# A minibinder on the surface of a thioesterase

The starting design is an 88-residue minibinder that lays a four-stranded sheet against a thioesterase from Alphaproteobacteria. All structures here are models, and the effect of each change on binding is calculated rather than measured.

Target sequence: MPVLKVSGDFVTQEPGFYDENGTALAFFYYRNCDRASDIFLDTVGVGEQARREINRSTYSATANLVVADSVPQNTPLRFEICVTRIGGKSFGYRTQMFNAANDTCYATYDSVAVCMDMTGPTPIPLPDDVRDQLGNYML

Starting binder sequence: MSELEELKEKIKERVKKIVGDSPKVEVQIYEGEDNLEIGVQIRKDEKTYLIVFTYENGKPFLEKITSGEFKNSELVKEIKEAVKEVFE

Structure prediction before any mutation:
């Protein structure tokens, strides 16, 4: 399967993550999906390391979060990320939030990112090595 | 109150002027190296809505995510302008 699998200790204790009844809210899904997505962006060469070392990053052009099911408190999570589109300067990717122990999918986070040279900042064509890395995860 | 908490409260007050006092408004700001992500969560009528903007100094605010019935752009535009005014 051409997905990046992400697991780990995802912190779930922030204001706005759960309502007074213990029902997961939008901040919970967004922050955890975005954190997993940041790991994917580092893997393909446009994350925090590339930003810091060579001023290369991404801007989010669009993002969409779809919640499929509520996540009980203290649920271990895992994520799968795949590439949905590779363009000239942009790419699309999908981050899915799962129960760590089974195939229950709680949310899908679809994003379009534009590759940026942050010295301008200016959109740039996807570098060949980034394009190759994205291809490893293409649906 | 820290500078970040002051920004959150300012944004919260501005959003409440748009959506009223009945909805519960929560604001979170996540710092990056050269940008901020501003999340506005609104709970109304047993529904939760999320709008996320990114801000980098000298650049227009970018809408990153909108969920729920806020996919209509008019209300999102009003909230975006209110958030933008806090950073003037």
């Amino acid at each position: 399967m051409p997905v990046l699998k992400v697991s780990g200790d995802f912190v779930t204790q922030e204001p706005g993550f759960y309502d007074e009844n213990g029902t997961a809210l939008a901040f919970f899904y967004y922050r955890n999906c975005d954190r997993a997505s940041d790991i994917f962006l580092d893997t393909v060469g446009v994350g925090e390391q590339a930003r810091r070392e060579i001023n290369r990053s991404t801007y989010s052009a669009t993002a969409n979060l779809v919640v499929a099911d509520s996540v009980p408190q203290n649920t271990p999570l895992r994520f799968e990320i795949c590439v949905t589109r590779i363009g000239g300067k942009s790419f699309g990717y999908r981050t899915q939030m799962f129960n760590a122990a089974n195939d229950t999918c709680y949310a899908t986070y679809d994003s379009v990112a534009v590759c940026m040279d942050m010295t301008g900042p200016t959109p740039i064509p996807l570098p060949d090595d980034v394009r190759d890395q994205l291809g490893n995860y293409m649906l | 109150m820290s500078e970040l908490e002051e920004l959150k409260e300012k944004i919260k007050e501005r959003v409440k002027k748009i959506v009223g006092d009945s909805p519960k408004v929560e604001v979170q700001i996540y710092e990056g190296e050269d940008n901020l992500e501003i999340g506005v969560q609104i709970r109304k009528d047993e529904k939760t809505y999320l709008i996320v903007f990114t801000y980098e100094n000298g650049k227009p605010f970018l809408e990153k995510i909108t969920s729920g019935e806020f996919k209509n752009s008019e209300l999102v535009k009003e909230i975006k302008e209110a958030v933008k005014e806090v950073f003037e």

The binder's sheet crosses a target helix that carries A26, F27, Y30, R31 and D34. Binder L50 rests against target A26, F27 and Y30, with binder V52 also meeting that tyrosine. Binder E37 and K64 both hydrogen-bond to it, and K64 forms a salt bridge with target D34. On one flank, binder Q28 lies against target F27. On the other, binder I65 reaches target A63 and Y109, in the target's own sheet.

Both chains have a tyrosine at position 30, so the two need to be kept apart. Substitutions always refer to the binder, and each candidate is built from and compared with the incumbent, the best design up to that point.

## The first strand

The first candidate carries Y30R, and the predicted effect is negative. The binder's tyrosine lies against target R31 and hydrogen-bonds to target E14. Arginine keeps the contact with R31 but loses the hydrogen bond and brings two positive charges together. Repulsion and the lost bond plausibly share the blame, and the starting design remains the incumbent.

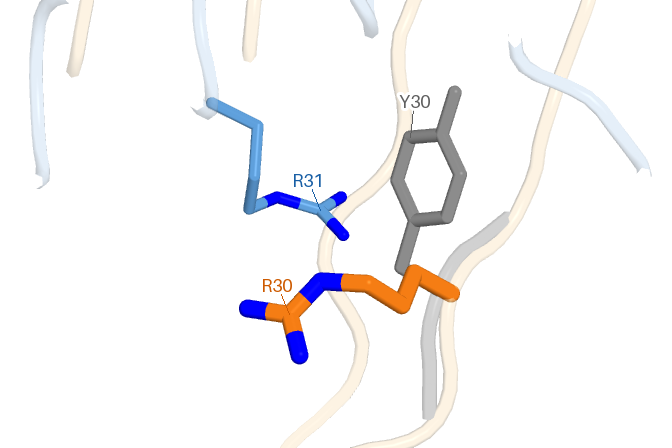
Y30R beside target R31, with the old binder overlaid on the new pose and, as in all close-ups, the old side chain gray, the new one orange and target residues blue. In every panel, a dashed line is a polar contact in that particular model; only those that persist from model to model count as bonds in the text.

Q28T is predicted to improve binding. Where glutamine simply leans on target F27, threonine touches both F17 and F27 and hydrogen-bonds to the backbone of target G16. Its methyl and hydroxyl groups suit a spot where aromatic rings adjoin exposed backbone, and its branched shape is comfortable in a strand.

The whole binder also shifts. Binder E26, Y30 and E37 gain contact with target L25, V11 and F27, respectively, while binder I65 gives up its packing against target Y30, A63 and Y109. The benefit may therefore come partly from the new pose. Q28T is carried forward.

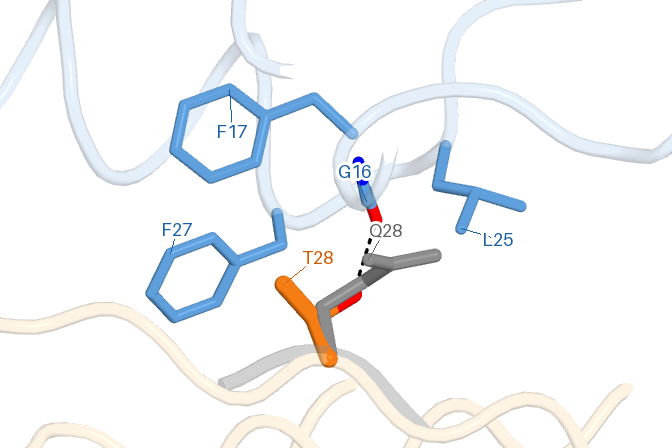
Q28T with target G16, F17, L25 and F27, the old binder superimposed on the new pose.

## The edge of the target's sheet

The next candidate combines Y49M and S67N, and predicted affinity is much higher. Binder position 49 has no lasting contact with the target as either tyrosine or methionine. At position 67, serine only grazes target A63, whereas asparagine makes a main-chain hydrogen bond with A63, bonds to the backbone of target L65 and lies against that leucine. Binder I65 gains its own main-chain bond to A63, and binder T66 a hydrogen bond to target Y109.

This pattern resembles the edges of two sheets pairing up, which would help fix the binder in place. The gain comes even though binder K64 loses its salt bridge to target D34. The contacts point toward S67N, but neither substitution is tested alone, so the credit belongs to the pair. Both enter the incumbent.

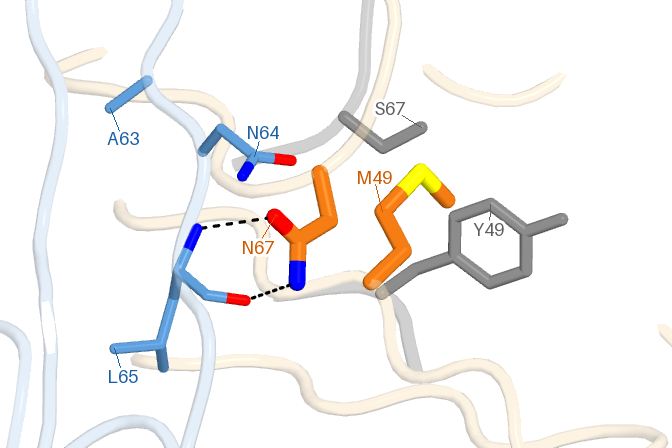
The candidate with S67N and Y49M, shown with target A63, N64 and L65.

## The sheet over the target helix

E26V is computed to be unfavorable. The binder's glutamate touches target L25 and sits near the like-charged target E20. Valine keeps the leucine contact and removes the charge, which looks attractive locally. However, hydrogen bonds disappear elsewhere: binder T28 to target G16, binder K64 to target S60, and binder I65 to target A63. The K64 salt bridge returns, but a slightly altered fit seems to cost more than the relief of repulsion gains. E26 stays.

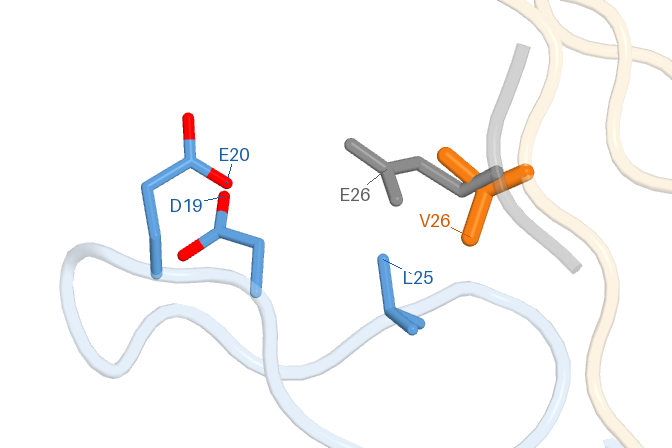
E26V near target D19, E20 and L25.

With I38L, the predicted effect is strongly negative. The isoleucine makes no sustained contact with the target, and leucine merely brushes target F27. Binder K64 again regains its salt bridge, while the hydrogen bonds from binder K64, I65 and T66 to target S60, A63 and Y109 are lost. Position 38 may help shape the binder's sheet, where leucine's different branching could disturb the interface from a distance. The substitution is dropped.

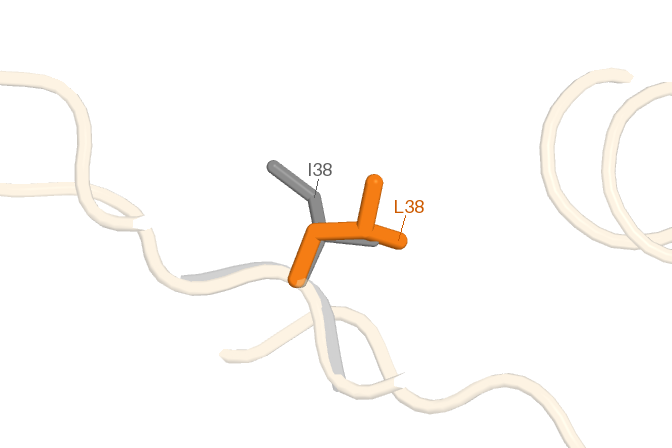
I38L, with no target residue near enough to be drawn.

Predicted affinity is much lower for V52M. Valine and methionine both meet target F27 and Y30, so the partners are unchanged. Around them, binder E37 loses its hydrogen bond to target Y30, binder K64 its bond to target S60, and binder Y30 its contact with target V11. A likely reading is that valine already fills the available space and a longer side chain displaces its neighbors. V52 is retained.

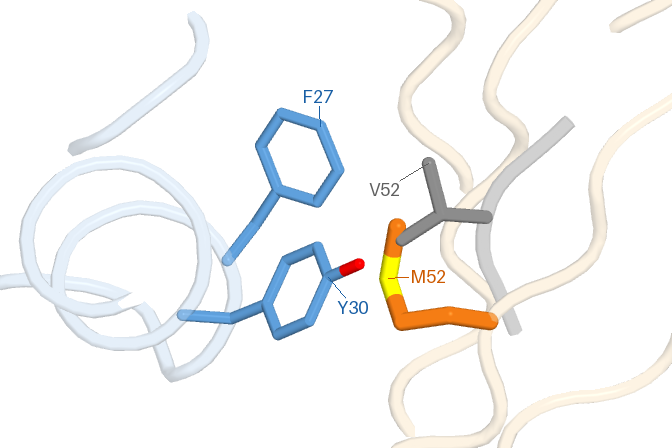
V52M against target F27 and Y30.

L50K is predicted to impair binding severely. Leucine covers the largely nonpolar patch formed by target A26, F27 and Y30. With lysine, the model cannot place the binder reliably, so no new contacts can be described. Burying a charge here would be expected to cost a great deal, because the amino group would shed water without an acidic partner in the patch. The incumbent keeps L50.

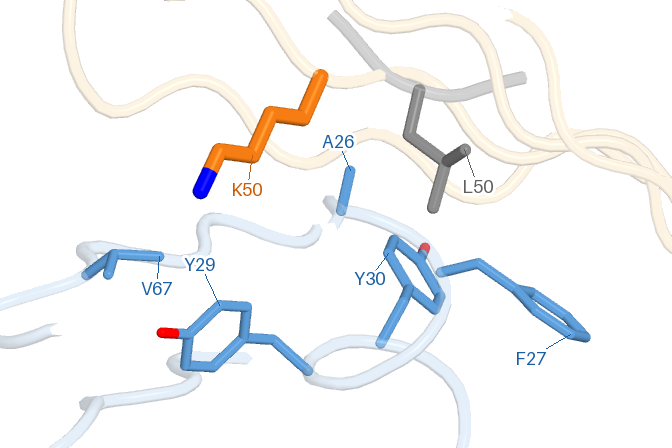
L50K with target A26, F27, Y29, Y30 and V67.

## Between the target's helix and sheet

T66I is computed to be favorable. Threonine touches target L65 and Y109 and hydrogen-bonds to the latter. Isoleucine gives up Y109 and instead spans target Y30 and L65. Binder E37 also gains packing against target Y30, and binder K64 exchanges a hydrogen bond to target S60 for the salt bridge with D34.

Isoleucine preserves threonine's strand-friendly branching while adding nonpolar surface. Between a leucine and an aromatic ring, that surface is apparently worth more than the hydroxyl's hydrogen bond. This candidate becomes the incumbent.

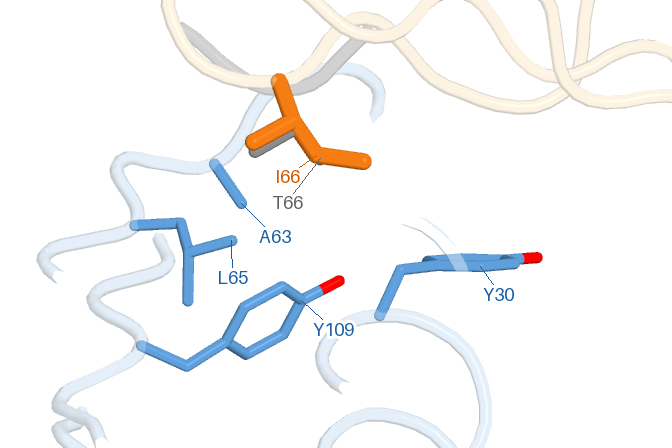
T66I among target Y30, A63, L65 and Y109.

## The rim and outer loops

Together, L4K and G32M leave predicted affinity about the same. Neither original residue holds a contact with the target. The lysine, in the binder's helix, just reaches target E14, and the loop methionine settles against target R31. These peripheral contacts bring no evident benefit, and neither substitution is kept.

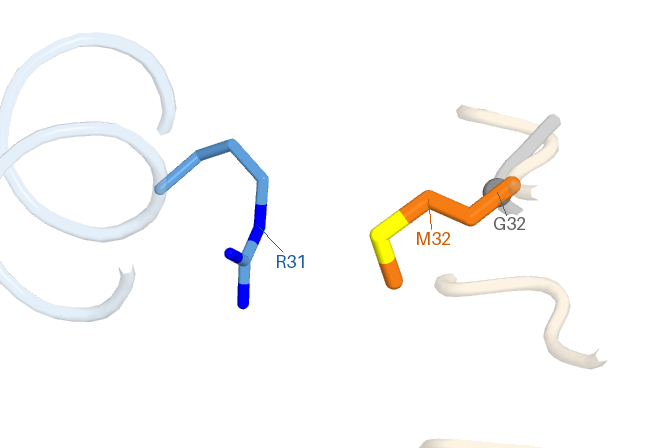
G32M beside target R31.

For K71L, the predicted effect is neutral. This loop lysine only skims target A61, and leucine makes no persistent contact. There seems to be little interaction to lose, and the incumbent stands.

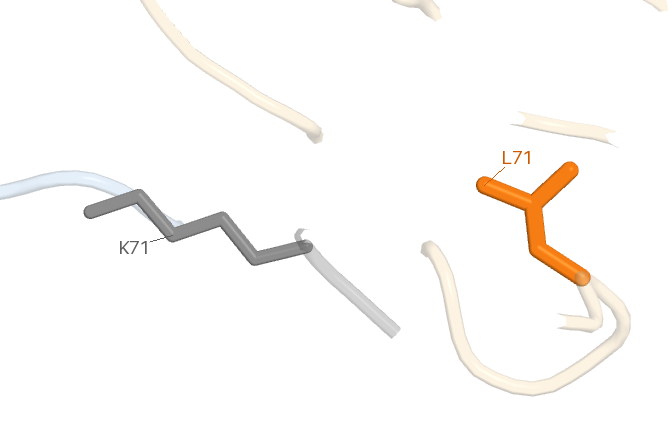
K71L, with the old binder overlaid on the new pose and no target residue within drawing range.

S22D is likewise predicted to leave binding essentially unchanged. Neither serine nor aspartate engages the target from this loop, which probably explains why the added charge is tolerated. It is not adopted.

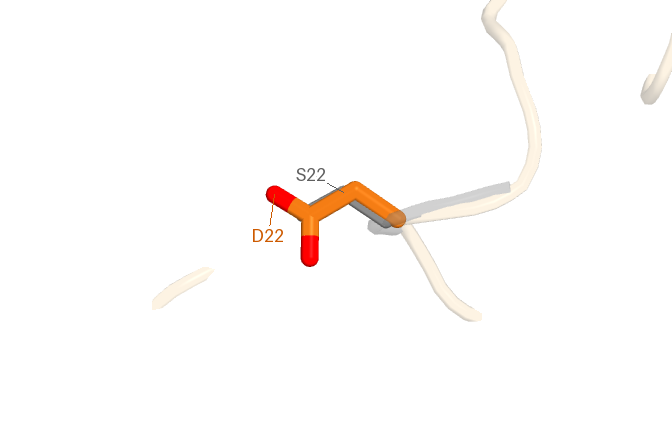
S22D, with no target residue close enough to appear.

## Around target Y30 and R31

A candidate pairing V52F with K64H is computed to be highly unfavorable. Phenylalanine touches the same target residues as valine, F27 and Y30. Histidine contacts and hydrogen-bonds to target Y30, but lacks lysine's salt bridge to target D34, its bond to the backbone of S60 and its contact with T62. Binder E37 leaves target F27 and Y30 and pairs with target R35.

Crowding at position 52 would agree with the V52M result, and the shorter, mostly neutral histidine is a poor substitute for lysine's charge and reach. Their shares of the loss cannot be separated, and both are discarded.

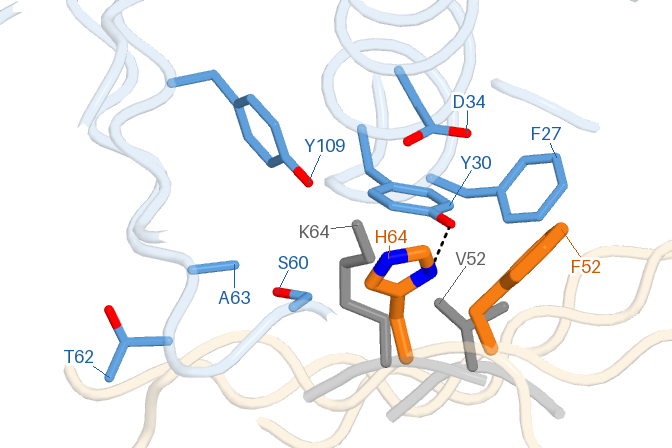
K64H and V52F with target F27, Y30, D34, S60, T62, A63 and Y109.

On its own, G32M has no appreciable predicted effect. Methionine again reaches target R31, which glycine does not, while binder K64 loses its packing against target Y30. As in the pairing with L4K, the extra contact does not yield a better design, so glycine remains.

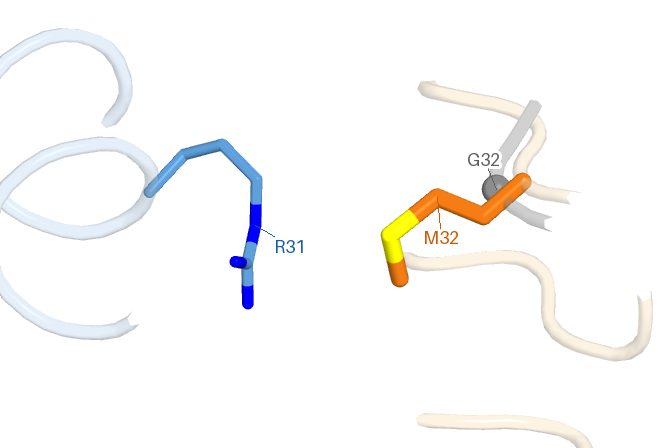
G32M as a single substitution, next to target R31.

The combination of E63M and K64E gives much lower predicted affinity. Binder E63 lightly touches target Y30, S60 and A61, and methionine loses even that. Glutamate at 64 replaces lysine's salt bridge, hydrogen bond and packing with glancing contacts to target Y30, S60 and Y109. Binder I65 also loses a main-chain bond to target A61, among other losses, despite a new salt bridge between binder K24 and target D19. Reversing the charge near target D34 is a plausible cause, although E63M may contribute. Neither is carried forward.

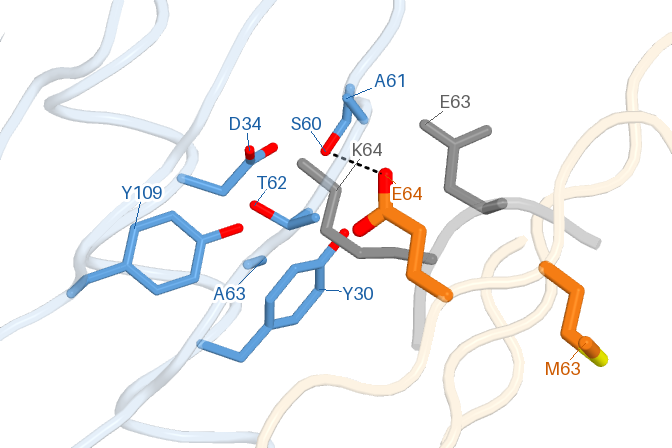
K64E and E63M with target Y30, D34, S60, A61, T62, A63 and Y109.

Introducing L50F and I66Y together is predicted to impair binding greatly. Phenylalanine keeps leucine's partners and adds target L65. Tyrosine extends isoleucine's contacts to target A63, N64 and Y109, with a hydrogen bond to Y109. Yet binder Y30 pulls away from target V11 and E14, binder K64 loses its packing against target Y30, and binder E37 comes near the like-charged target D34. One or both rings may be too bulky, gaining local contacts while unseating the rest of the sheet. The incumbent is unchanged.

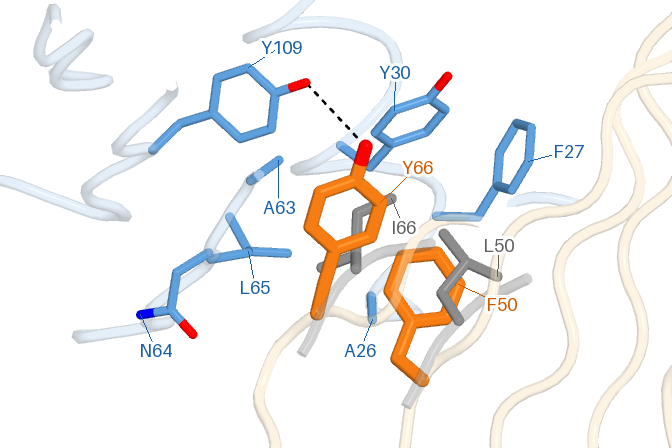
I66Y and L50F with target A26, F27, Y30, A63, N64, L65 and Y109.

With E63K, predicted affinity is roughly level. Lysine replaces glutamate's faint contacts with a hydrogen bond to target Y30, but also approaches the positive charge of target R31. The two effects may cancel, and E63 stays. This tolerance hints, without proving it, that position 64 drives the loss seen with E63M and K64E.

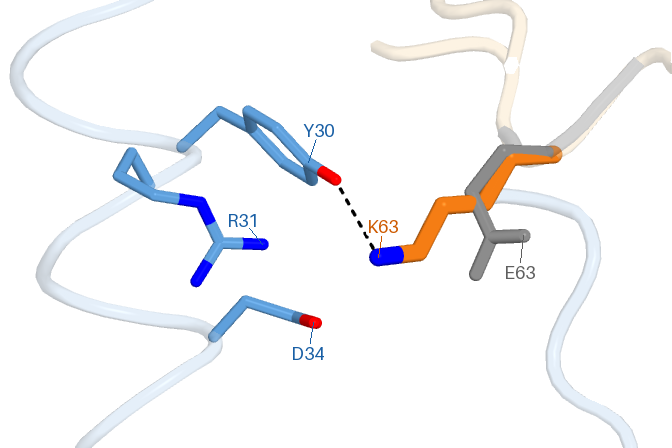
E63K near target Y30, R31 and D34.

## The resulting interface

The best design overall is the incumbent established by T66I, which carries Q28T, Y49M, T66I and S67N. Its interface is modelled with confidence, and its predicted binding is far better than that of the starting design.

Final binder sequence: MSELEELKEKIKERVKKIVGDSPKVEVTIYEGEDNLEIGVQIRKDEKTMLIVFTYENGKPFLEKIINGEFKNSELVKEIKEAVKEVFE

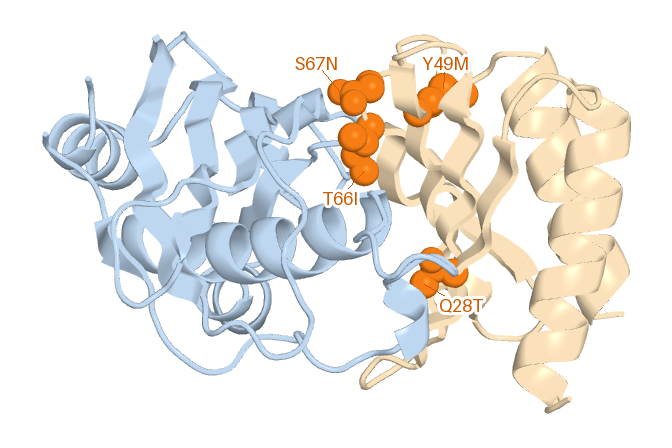
The whole final complex, with the target pale blue, the binder pale orange and side chains that differ from the start shown as orange spheres.

The predictions favor a close-fitting nonpolar center over target A26, F27, Y30 and L65, supplied by leucine at binder position 50, valine at 52 and isoleucine at 66. They disfavor a charge at 50, and every candidate that enlarges one of these three residues is computed to bind much less well. Isoleucine is also preferred to leucine at 38, probably for structural support.

Around that center, the predictions favor polar groups with well-placed partners. Binder T28 bonds to the backbone of target G16, and binder Y30 lies across target V11, E14, F17, F27 and R31, where arginine fares worse. Binder E37 hydrogen-bonds to target Y30 and pairs with R31, binder Q41 bonds to the backbone of target A26, and binder K64 offers a long, positive side chain to target D34 and the S60 backbone. Binder I65 and N67, the latter introduced alongside M49, secure the edge through hydrogen bonds to the backbone of target A61, A63 and L65.

The substitutions tried at binder positions 4, 22, 32 and 71, and lysine at 63, offer little, while glutamate is preferred to valine at 26 despite its acidic neighbor. Above all, the predictions favor preserving the fit of the whole sheet and avoiding local gains that loosen its hydrogen bonds and packing elsewhere.